Target, the citrate lyase acyl carrier protein from Bacillota: MKILNTAVAGTLESSDVYVKVEPSDTLEISIESVVYNQFAEEIRASVESVLNELGVESGKISINDKGAIDCVIQARVETAIKRAGGNH

Starting nanobody, numbered sequentially along its chain: QVQLQESGGGLVQAGGSLRLSCAASGNVDSDNPYGWYRQAPGKEREFVAAITSNGSAGYADSVKGRFTISRDNAKNTVYLQMNSLKPEDTAVYYCASIHNYYWGQGTQVTVSS

Folding the sequences together gives this model.
Amino acid sequence: MKILNTAVAGTLESSDVYVKVEPSDTLEISIESVVYNQFAEEIRASVESVLNELGVESGKISINDKGAIDCVIQARVETAIKRAGGNH
Amino acid sequence: QVQLQESGGGLVQAGGSLRLSCAASGNVDSDNPYGWYRQAPGKEREFVAAITSNGSAGYADSVKGRFTISRDNAKNTVYLQMNSLKPEDTAVYYCASIHNYYWGQGTQVTVSS
């Protein structure tokens, strides 16, 4: 899949994650989290797992995590990417 | 498969303290991080605290300085020490295994004014 448009998913509410995706020629993952110092690598791995599963090779993925468990992070990233495809 | 059982909830006066426990059993992985979440009647579940396998802890802003998460890997148990409790802390508290999304059944905490 390709990130063709800017899209968002999720919320900034507690136990959720807010995901923004934007078109880019490079692949960039930017992470903010209430538990960043403890969990940044694990959050990145969860995001990368979704990107690999969907075949996304480029784009800017911005994560603002408010304490979400891994399956919520993955669900919001997938939703944002699907919204960013626009036509399908 | 992992099972999580919370205990230690109850009724406490505002300003008081409680210590919650979460016992993990089954095929427990010592590298698994754990978290505490809570849900009050009519509200969405919210994040409270999380702890890595190495003991590094993070907290929601609403509980920083009042709550302490800790773990005892020898006992496969995670704790939540709750001090300076407020009526707003009234909720069912859930323990969660963060990587593999196992949840406990919850323990009720009620803080009277």

All structures and binding effects described here were inferred by computation, and none was observed in an experiment.

## Variant 1: G58D+Y101F

The binder mutations G58D+Y101F were predicted to be deleterious relative to the starting design. G58D put a negative charge in place of a flexible glycine in CDR2, while Y101F removed a hydroxyl in CDR3. Neither the starting design nor the variant could be placed reliably on the target, so no contact could account for the difference.

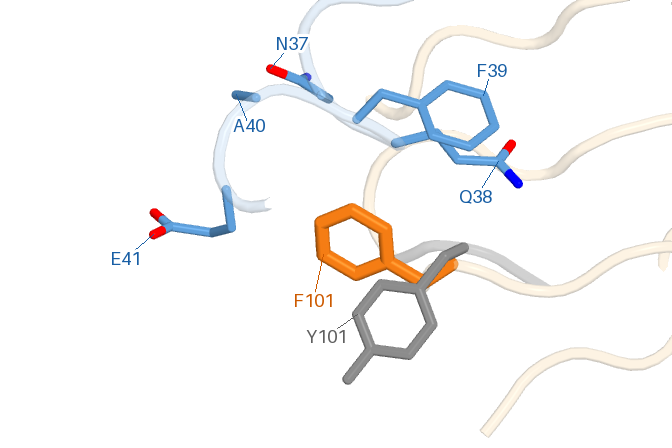
Y101F near target N37, Q38, F39, A40 and E41, with the old binder laid onto the new pose (old side chain gray, new one orange, target residues blue). Here and below, any dashes link polar atoms that lie close in one sampled model; some don't hold up in repeat predictions, and the text doesn't count them.

## Variant 2: S56G+I98L

S56G+I98L was expected to reduce affinity. The first mutation removed a small polar side chain from CDR2, and the second moved the branch point of a hydrophobic side chain in CDR3 without changing its size. The binding mode remained uncertain, and the starting sequence was still the best design so far.

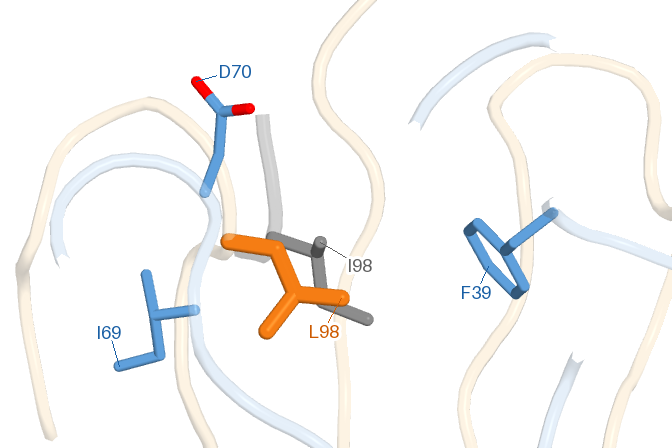
I98L with target residues F39, I69 and D70.

## Variant 3: P33H+A57H

Two histidines, introduced by P33H+A57H, were computed to be unfavorable. One replaced a rigid proline in CDR1 and the other a small alanine in CDR2. Histidine offers a ring and hydrogen-bonding nitrogens, but without a trustworthy pose there was no telling whether either found a partner.

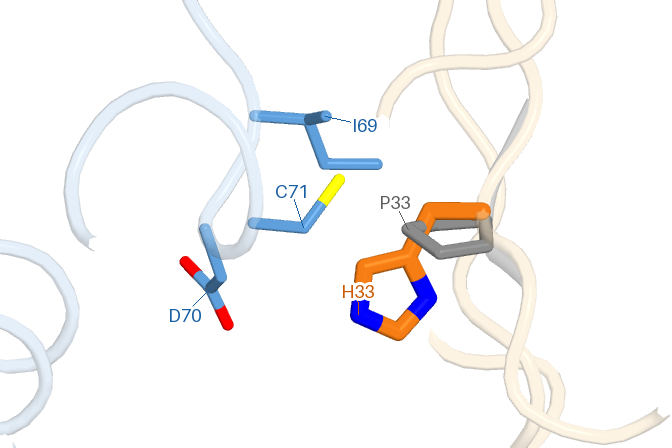
P33H near target I69, D70 and C71, with the old binder laid onto the new pose.

## Variant 4: G58L+Y101R

For G58L+Y101R, the prediction was a reduction in affinity. This pair added hydrophobic bulk to CDR2 and exchanged a CDR3 aromatic ring for a long, positively charged side chain. The model again settled on no dependable arrangement, leaving the cause unknown.

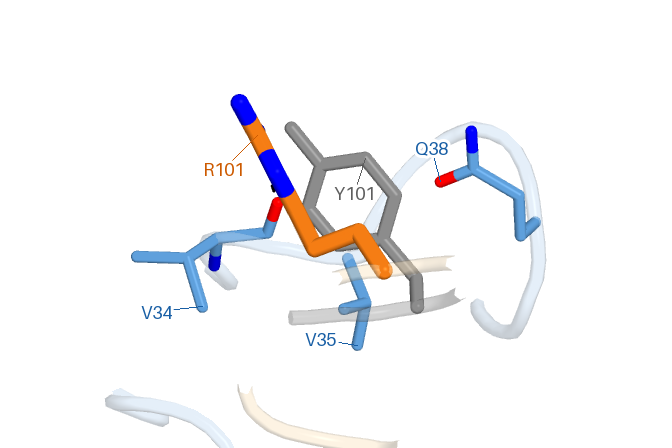
Y101R near target V34, V35 and Q38, with the old binder laid onto the new pose.

## Variant 5: P33L+Y101F

P33L+Y101F was predicted to be deleterious. Leucine freed the CDR1 backbone from the proline ring, and phenylalanine made CDR3 less polar. Y101F had now appeared in two unfavorable variants, but each had a second mutation and an uncertain pose, so it could not be singled out.

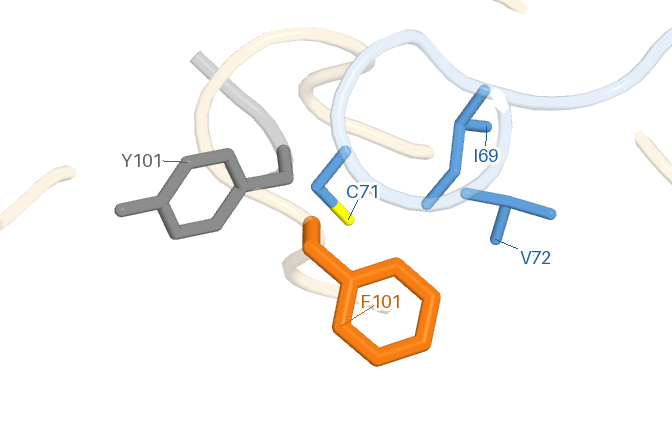
Y101F with target residues I69, C71 and V72.

## Variant 6: S56T

On its own, S56T was computed to be unfavorable. Threonine kept the hydroxyl at this CDR2 position and added a methyl group, which restricts the backbone more. The effect belonged to this one mutation, although no reliable contacts were available to explain it.

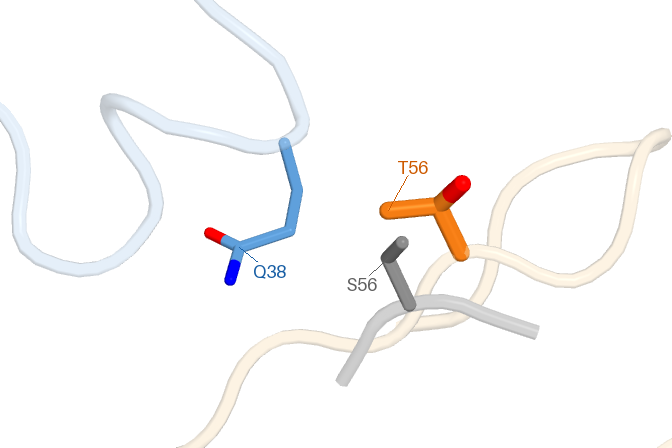
S56T with target residue Q38.

## Variant 7: A50S+S56G

A loss of affinity was expected from A50S+S56G. Both mutations lay in CDR2, where one added a hydroxyl and the other removed one. Every variant that altered binder S56 had fared worse than the start, but with the pose still unresolved, its role could only be guessed.

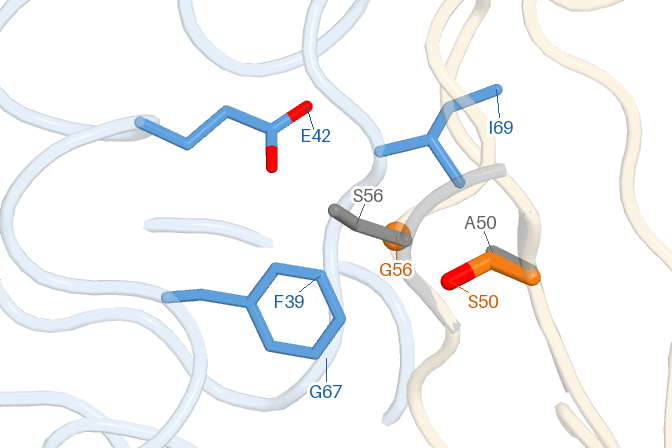
A50S and S56G near target F39, E42, G67 and I69, with the old binder laid onto the new pose.

## Variant 8: I51F+T52P

The adjacent CDR2 mutations I51F+T52P were predicted to be deleterious. In nanobodies, residue 51 usually points into the domain, where a larger ring may be hard to accommodate, and proline can interrupt a strand's hydrogen bonds. Either might have disturbed the loop, but no credible pose supported an explanation.

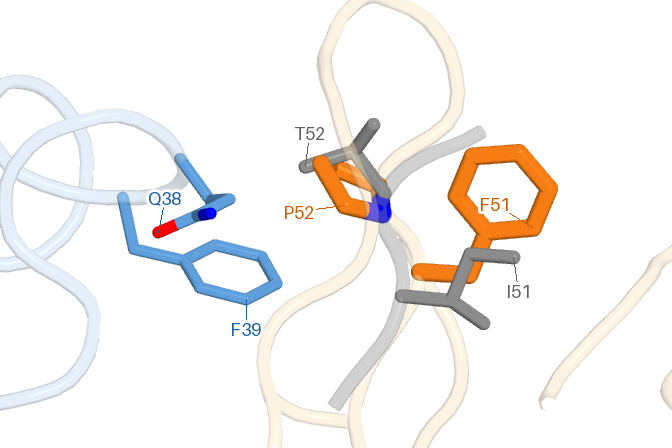
T52P and I51F with target residues Q38 and F39.

## Variant 9: A57S+Y59F

With A57S+Y59F, the computed effect was unfavorable. These conservative CDR2 mutations added a hydroxyl at position 57 and took one away at position 59. The binder's placement stayed in doubt, and neither mutation was carried forward.

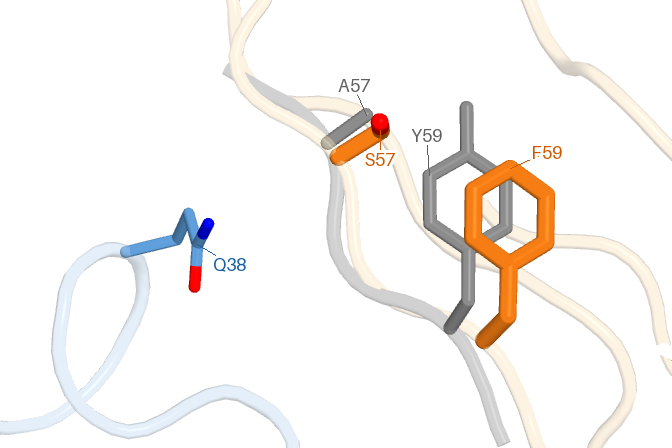
A57S and Y59F with target residue Q38.

## Variant 10: I98T

I98T was predicted to be roughly neutral. Threonine kept the branched shape of isoleucine while making this CDR3 position smaller and more polar. Neither version had a well-defined interface, so the tie said little about what the position needed. The starting sequence remained the best design so far.

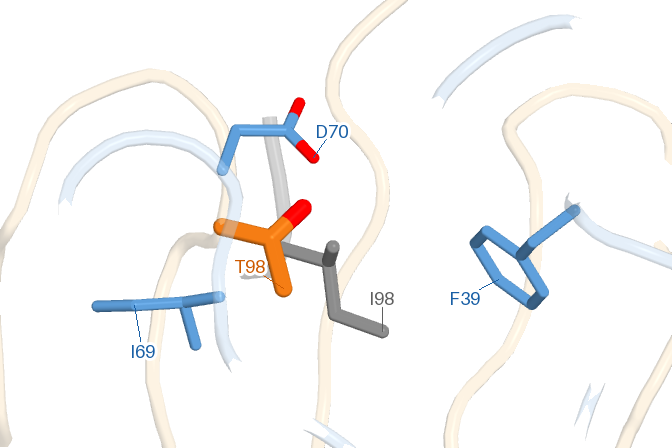
I98T with target residues F39, I69 and D70.

## Variant 11: T52S+I98W

T52S+I98W was expected to enhance affinity greatly, and it became the best design so far. For the first time, the model placed the binder with confidence. In CDR2, binder S52 lay against target F39. In CDR3, binder W98 packed against target F39, E42, I43, I69, D70 and I73. It also formed a hydrogen bond to the backbone of target A68, and its own backbone bonded to that of target D70.

Tryptophan suited this largely hydrophobic patch between helical and loop residues: its broad ring system can cover nonpolar surface while its ring NH donates a hydrogen bond. Isoleucine, leucine and threonine cannot do both on that scale. This made W98 a plausible anchor, but the two mutations arrived together and the gain belonged to the pair.

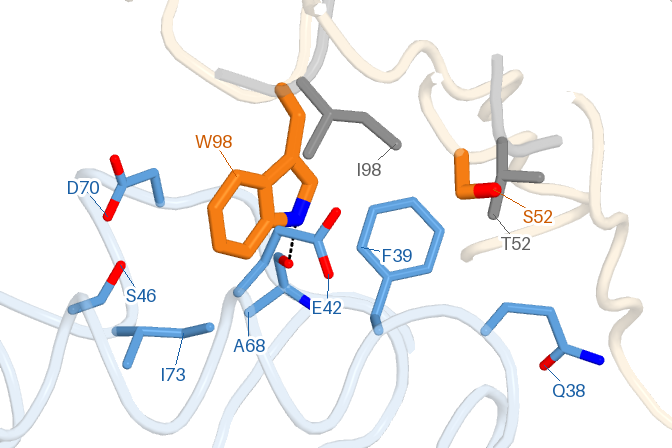
I98W and T52S with target residues Q38, F39, E42, S46, A68, D70 and I73.

## Variant 12: H99P+Y101W

Compared with variant 11, H99P+Y101W was computed to be strongly unfavorable. Binder H99 had formed a hydrogen bond to target D70, and binder Y101 had rested against target C71. After these CDR3 mutations, the pose was no longer reliable. Proline removed a hydrogen-bonding side chain and constrained the backbone beside W98, while tryptophan demanded more room at position 101. Either could have unsettled the loop.

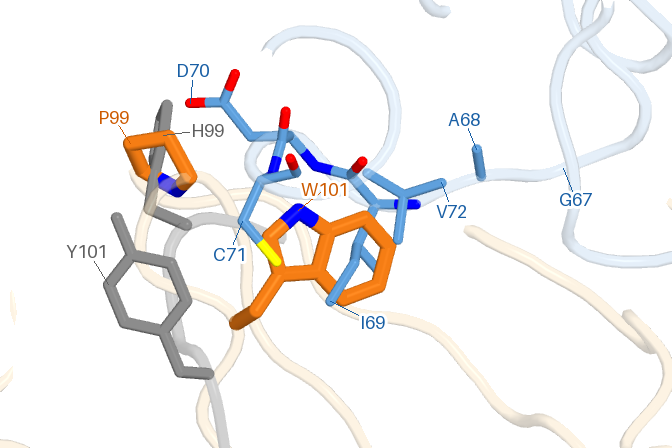
Y101W and H99P near target G67, A68, I69, D70, C71 and V72, with the variant laid onto the earlier design's pose.

## Variant 13: W98P

The single mutation W98P was predicted to be severely deleterious. The binder's tryptophan had spanned the patch around target F39, I43, I69 and I73 and bonded to the backbone at target A68 and D70; with proline, no dependable binding mode remained. Proline has neither a large aromatic surface nor an NH to donate. The result supported an anchoring role for W98, although lost packing could not be separated from a distorted CDR3 backbone.

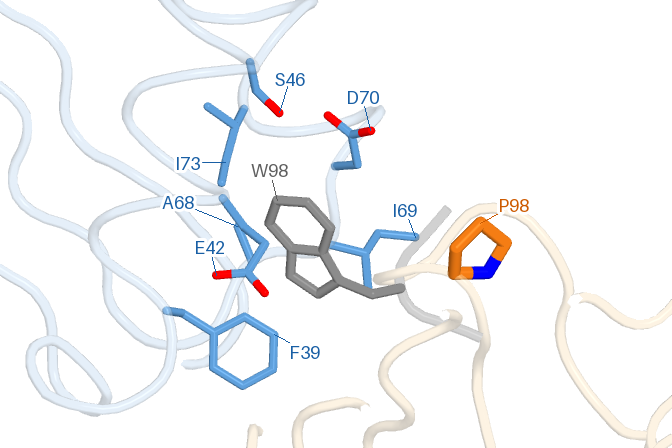
W98P near target F39, E42, S46, A68, I69, D70 and I73, with the variant laid onto the earlier design's pose.

## Variant 14: G58R

A large drop in affinity was expected for G58R. Binder G58, in CDR2, had only grazed target V35 and Q38, yet arginine there left the pose undefined. A glycine with few contacts can still matter by letting two surfaces approach closely, and arginine may simply not have fitted. Aspartate and leucine had also appeared here in unfavorable variants, though only in pairs and without reliable poses. Variant 11 remained the best design so far.

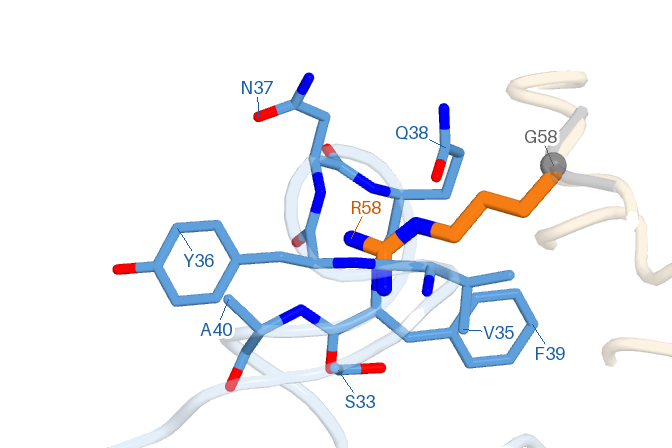
G58R near target S33, V35, Y36, N37, Q38, F39 and A40, with the variant laid onto the earlier design's pose.

## Variant 15: P33S+A57G

P33S+A57G was predicted to be beneficial and replaced variant 11 as the best design so far. In CDR1, binder S33 kept the contact that proline had made with target F39 and added a hydrogen bond to target E42. A small hydroxyl donor is well matched to a carboxylate beside an aromatic ring.

In CDR2, binder G57 retained the backbone hydrogen bond that alanine had made to target Q38, while neighboring binder S56 lost its packing against that residue. The new bond to E42 may have contributed to the gain, but neither mutation was tested alone.

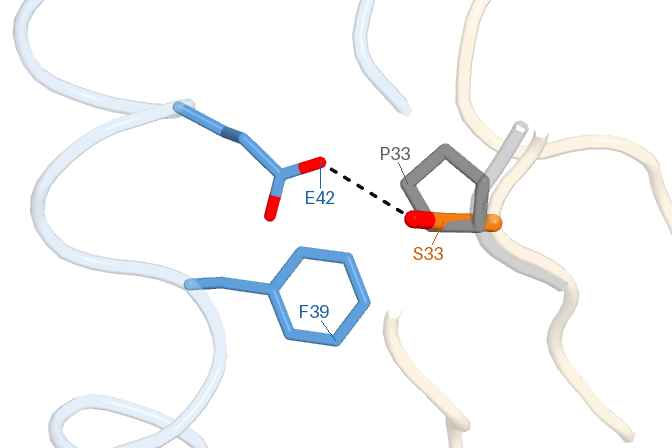
P33S with target residues F39 and E42.

## Variant 16: Y101G

Y101G was computed to be favorable relative to variant 15, making it the best design so far. The binder's tyrosine had packed against target C71, whereas glycine only brushed target I69. The contacts did not explain this gain, since packing was lost. Glycine may have let CDR3 settle more comfortably around W98, an inference compatible with the unfavorable pairs that had placed phenylalanine, arginine or tryptophan at position 101.

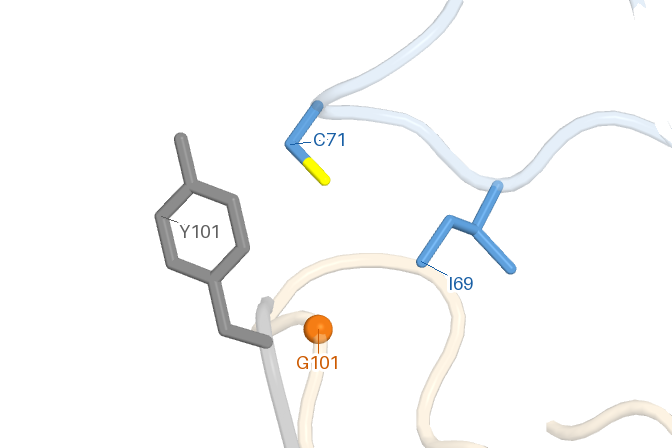
Y101G with target residues I69 and C71.

## Variant 17: A50D+G57P

The CDR2 pair A50D+G57P was expected to reduce affinity sharply, and it was not kept. Binder A50 had packed against target F39, and D50 touched both F39 and V35. Binder P57 preserved the backbone hydrogen bond to target Q38, and binder F47, in the framework, gained packing against target S15.

The contacts therefore increased even as the prediction worsened. A carboxylate pressed against nonpolar side chains gives up water without gaining a polar partner, which may have been costly. Proline may also have strained the loop, and the two effects could not be separated.

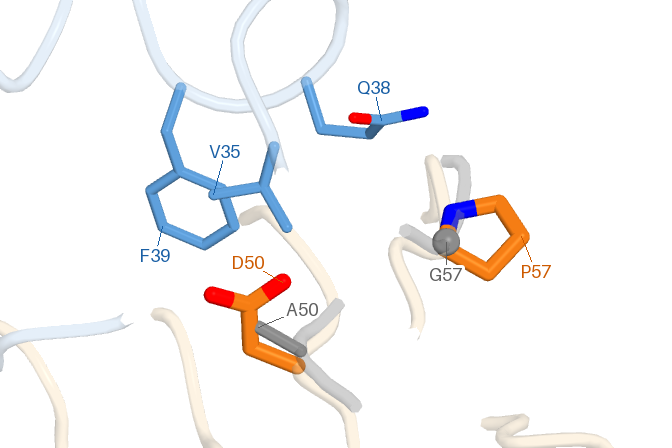
A50D and G57P with target residues V35, Q38 and F39.

## The final design

The overall best was variant 16, carrying P33S+T52S+A57G+I98W+Y101G. It had a confidently modelled interface and was predicted to be far more favorable than the start.

Final sequence: QVQLQESGGGLVQAGGSLRLSCAASGNVDSDNSYGWYRQAPGKEREFVAAISSNGSGGYADSVKGRFTISRDNAKNTVYLQMNSLKPEDTAVYYCASWHNGYWGQGTQVTVSS

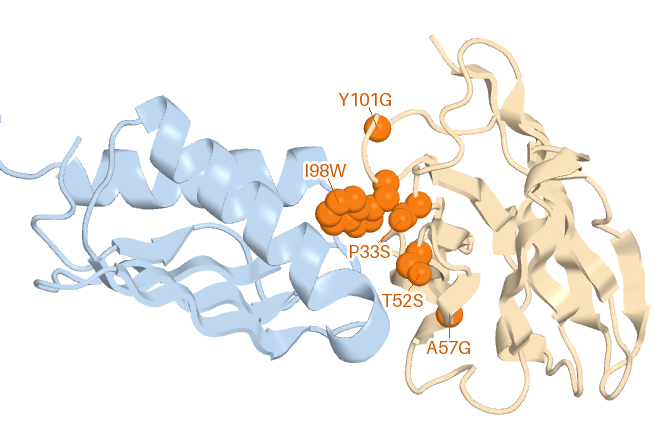
The whole final complex, with the target pale blue, the binder pale orange and the side chains that differ from the start shown as orange spheres.

## What the predictions favored

The predictions favored a large aromatic side chain with a hydrogen-bond donor at binder position 98. There, tryptophan covered the patch formed by target F39, I43, I69 and I73 and bonded to the target's backbone. Small, uncharged binder residues surrounded target F39: S33, A50 and S52. Hydrogen-bonding side chains met target E42, namely binder S33 and H99, the latter having paired with target D70 in an earlier design. Binder G57 reached target Q38 through its backbone.

Framework aromatics, never mutated, completed the modelled interface. Binder Y37 packed against target S15 and I69 and bonded to the backbone of target G67. Binder F47 lay against target V34, V35 and G67 and made a backbone hydrogen bond to target S14, while binder W103 covered target I69.

Glycine was favored over arginine at binder position 58 and over tyrosine at 101, and proline at 98 was strongly disfavored. On the weaker evidence of paired mutations, the predictions also argued against a negative charge at binder position 50, tryptophan at 101, and proline at 52, 57 or 99.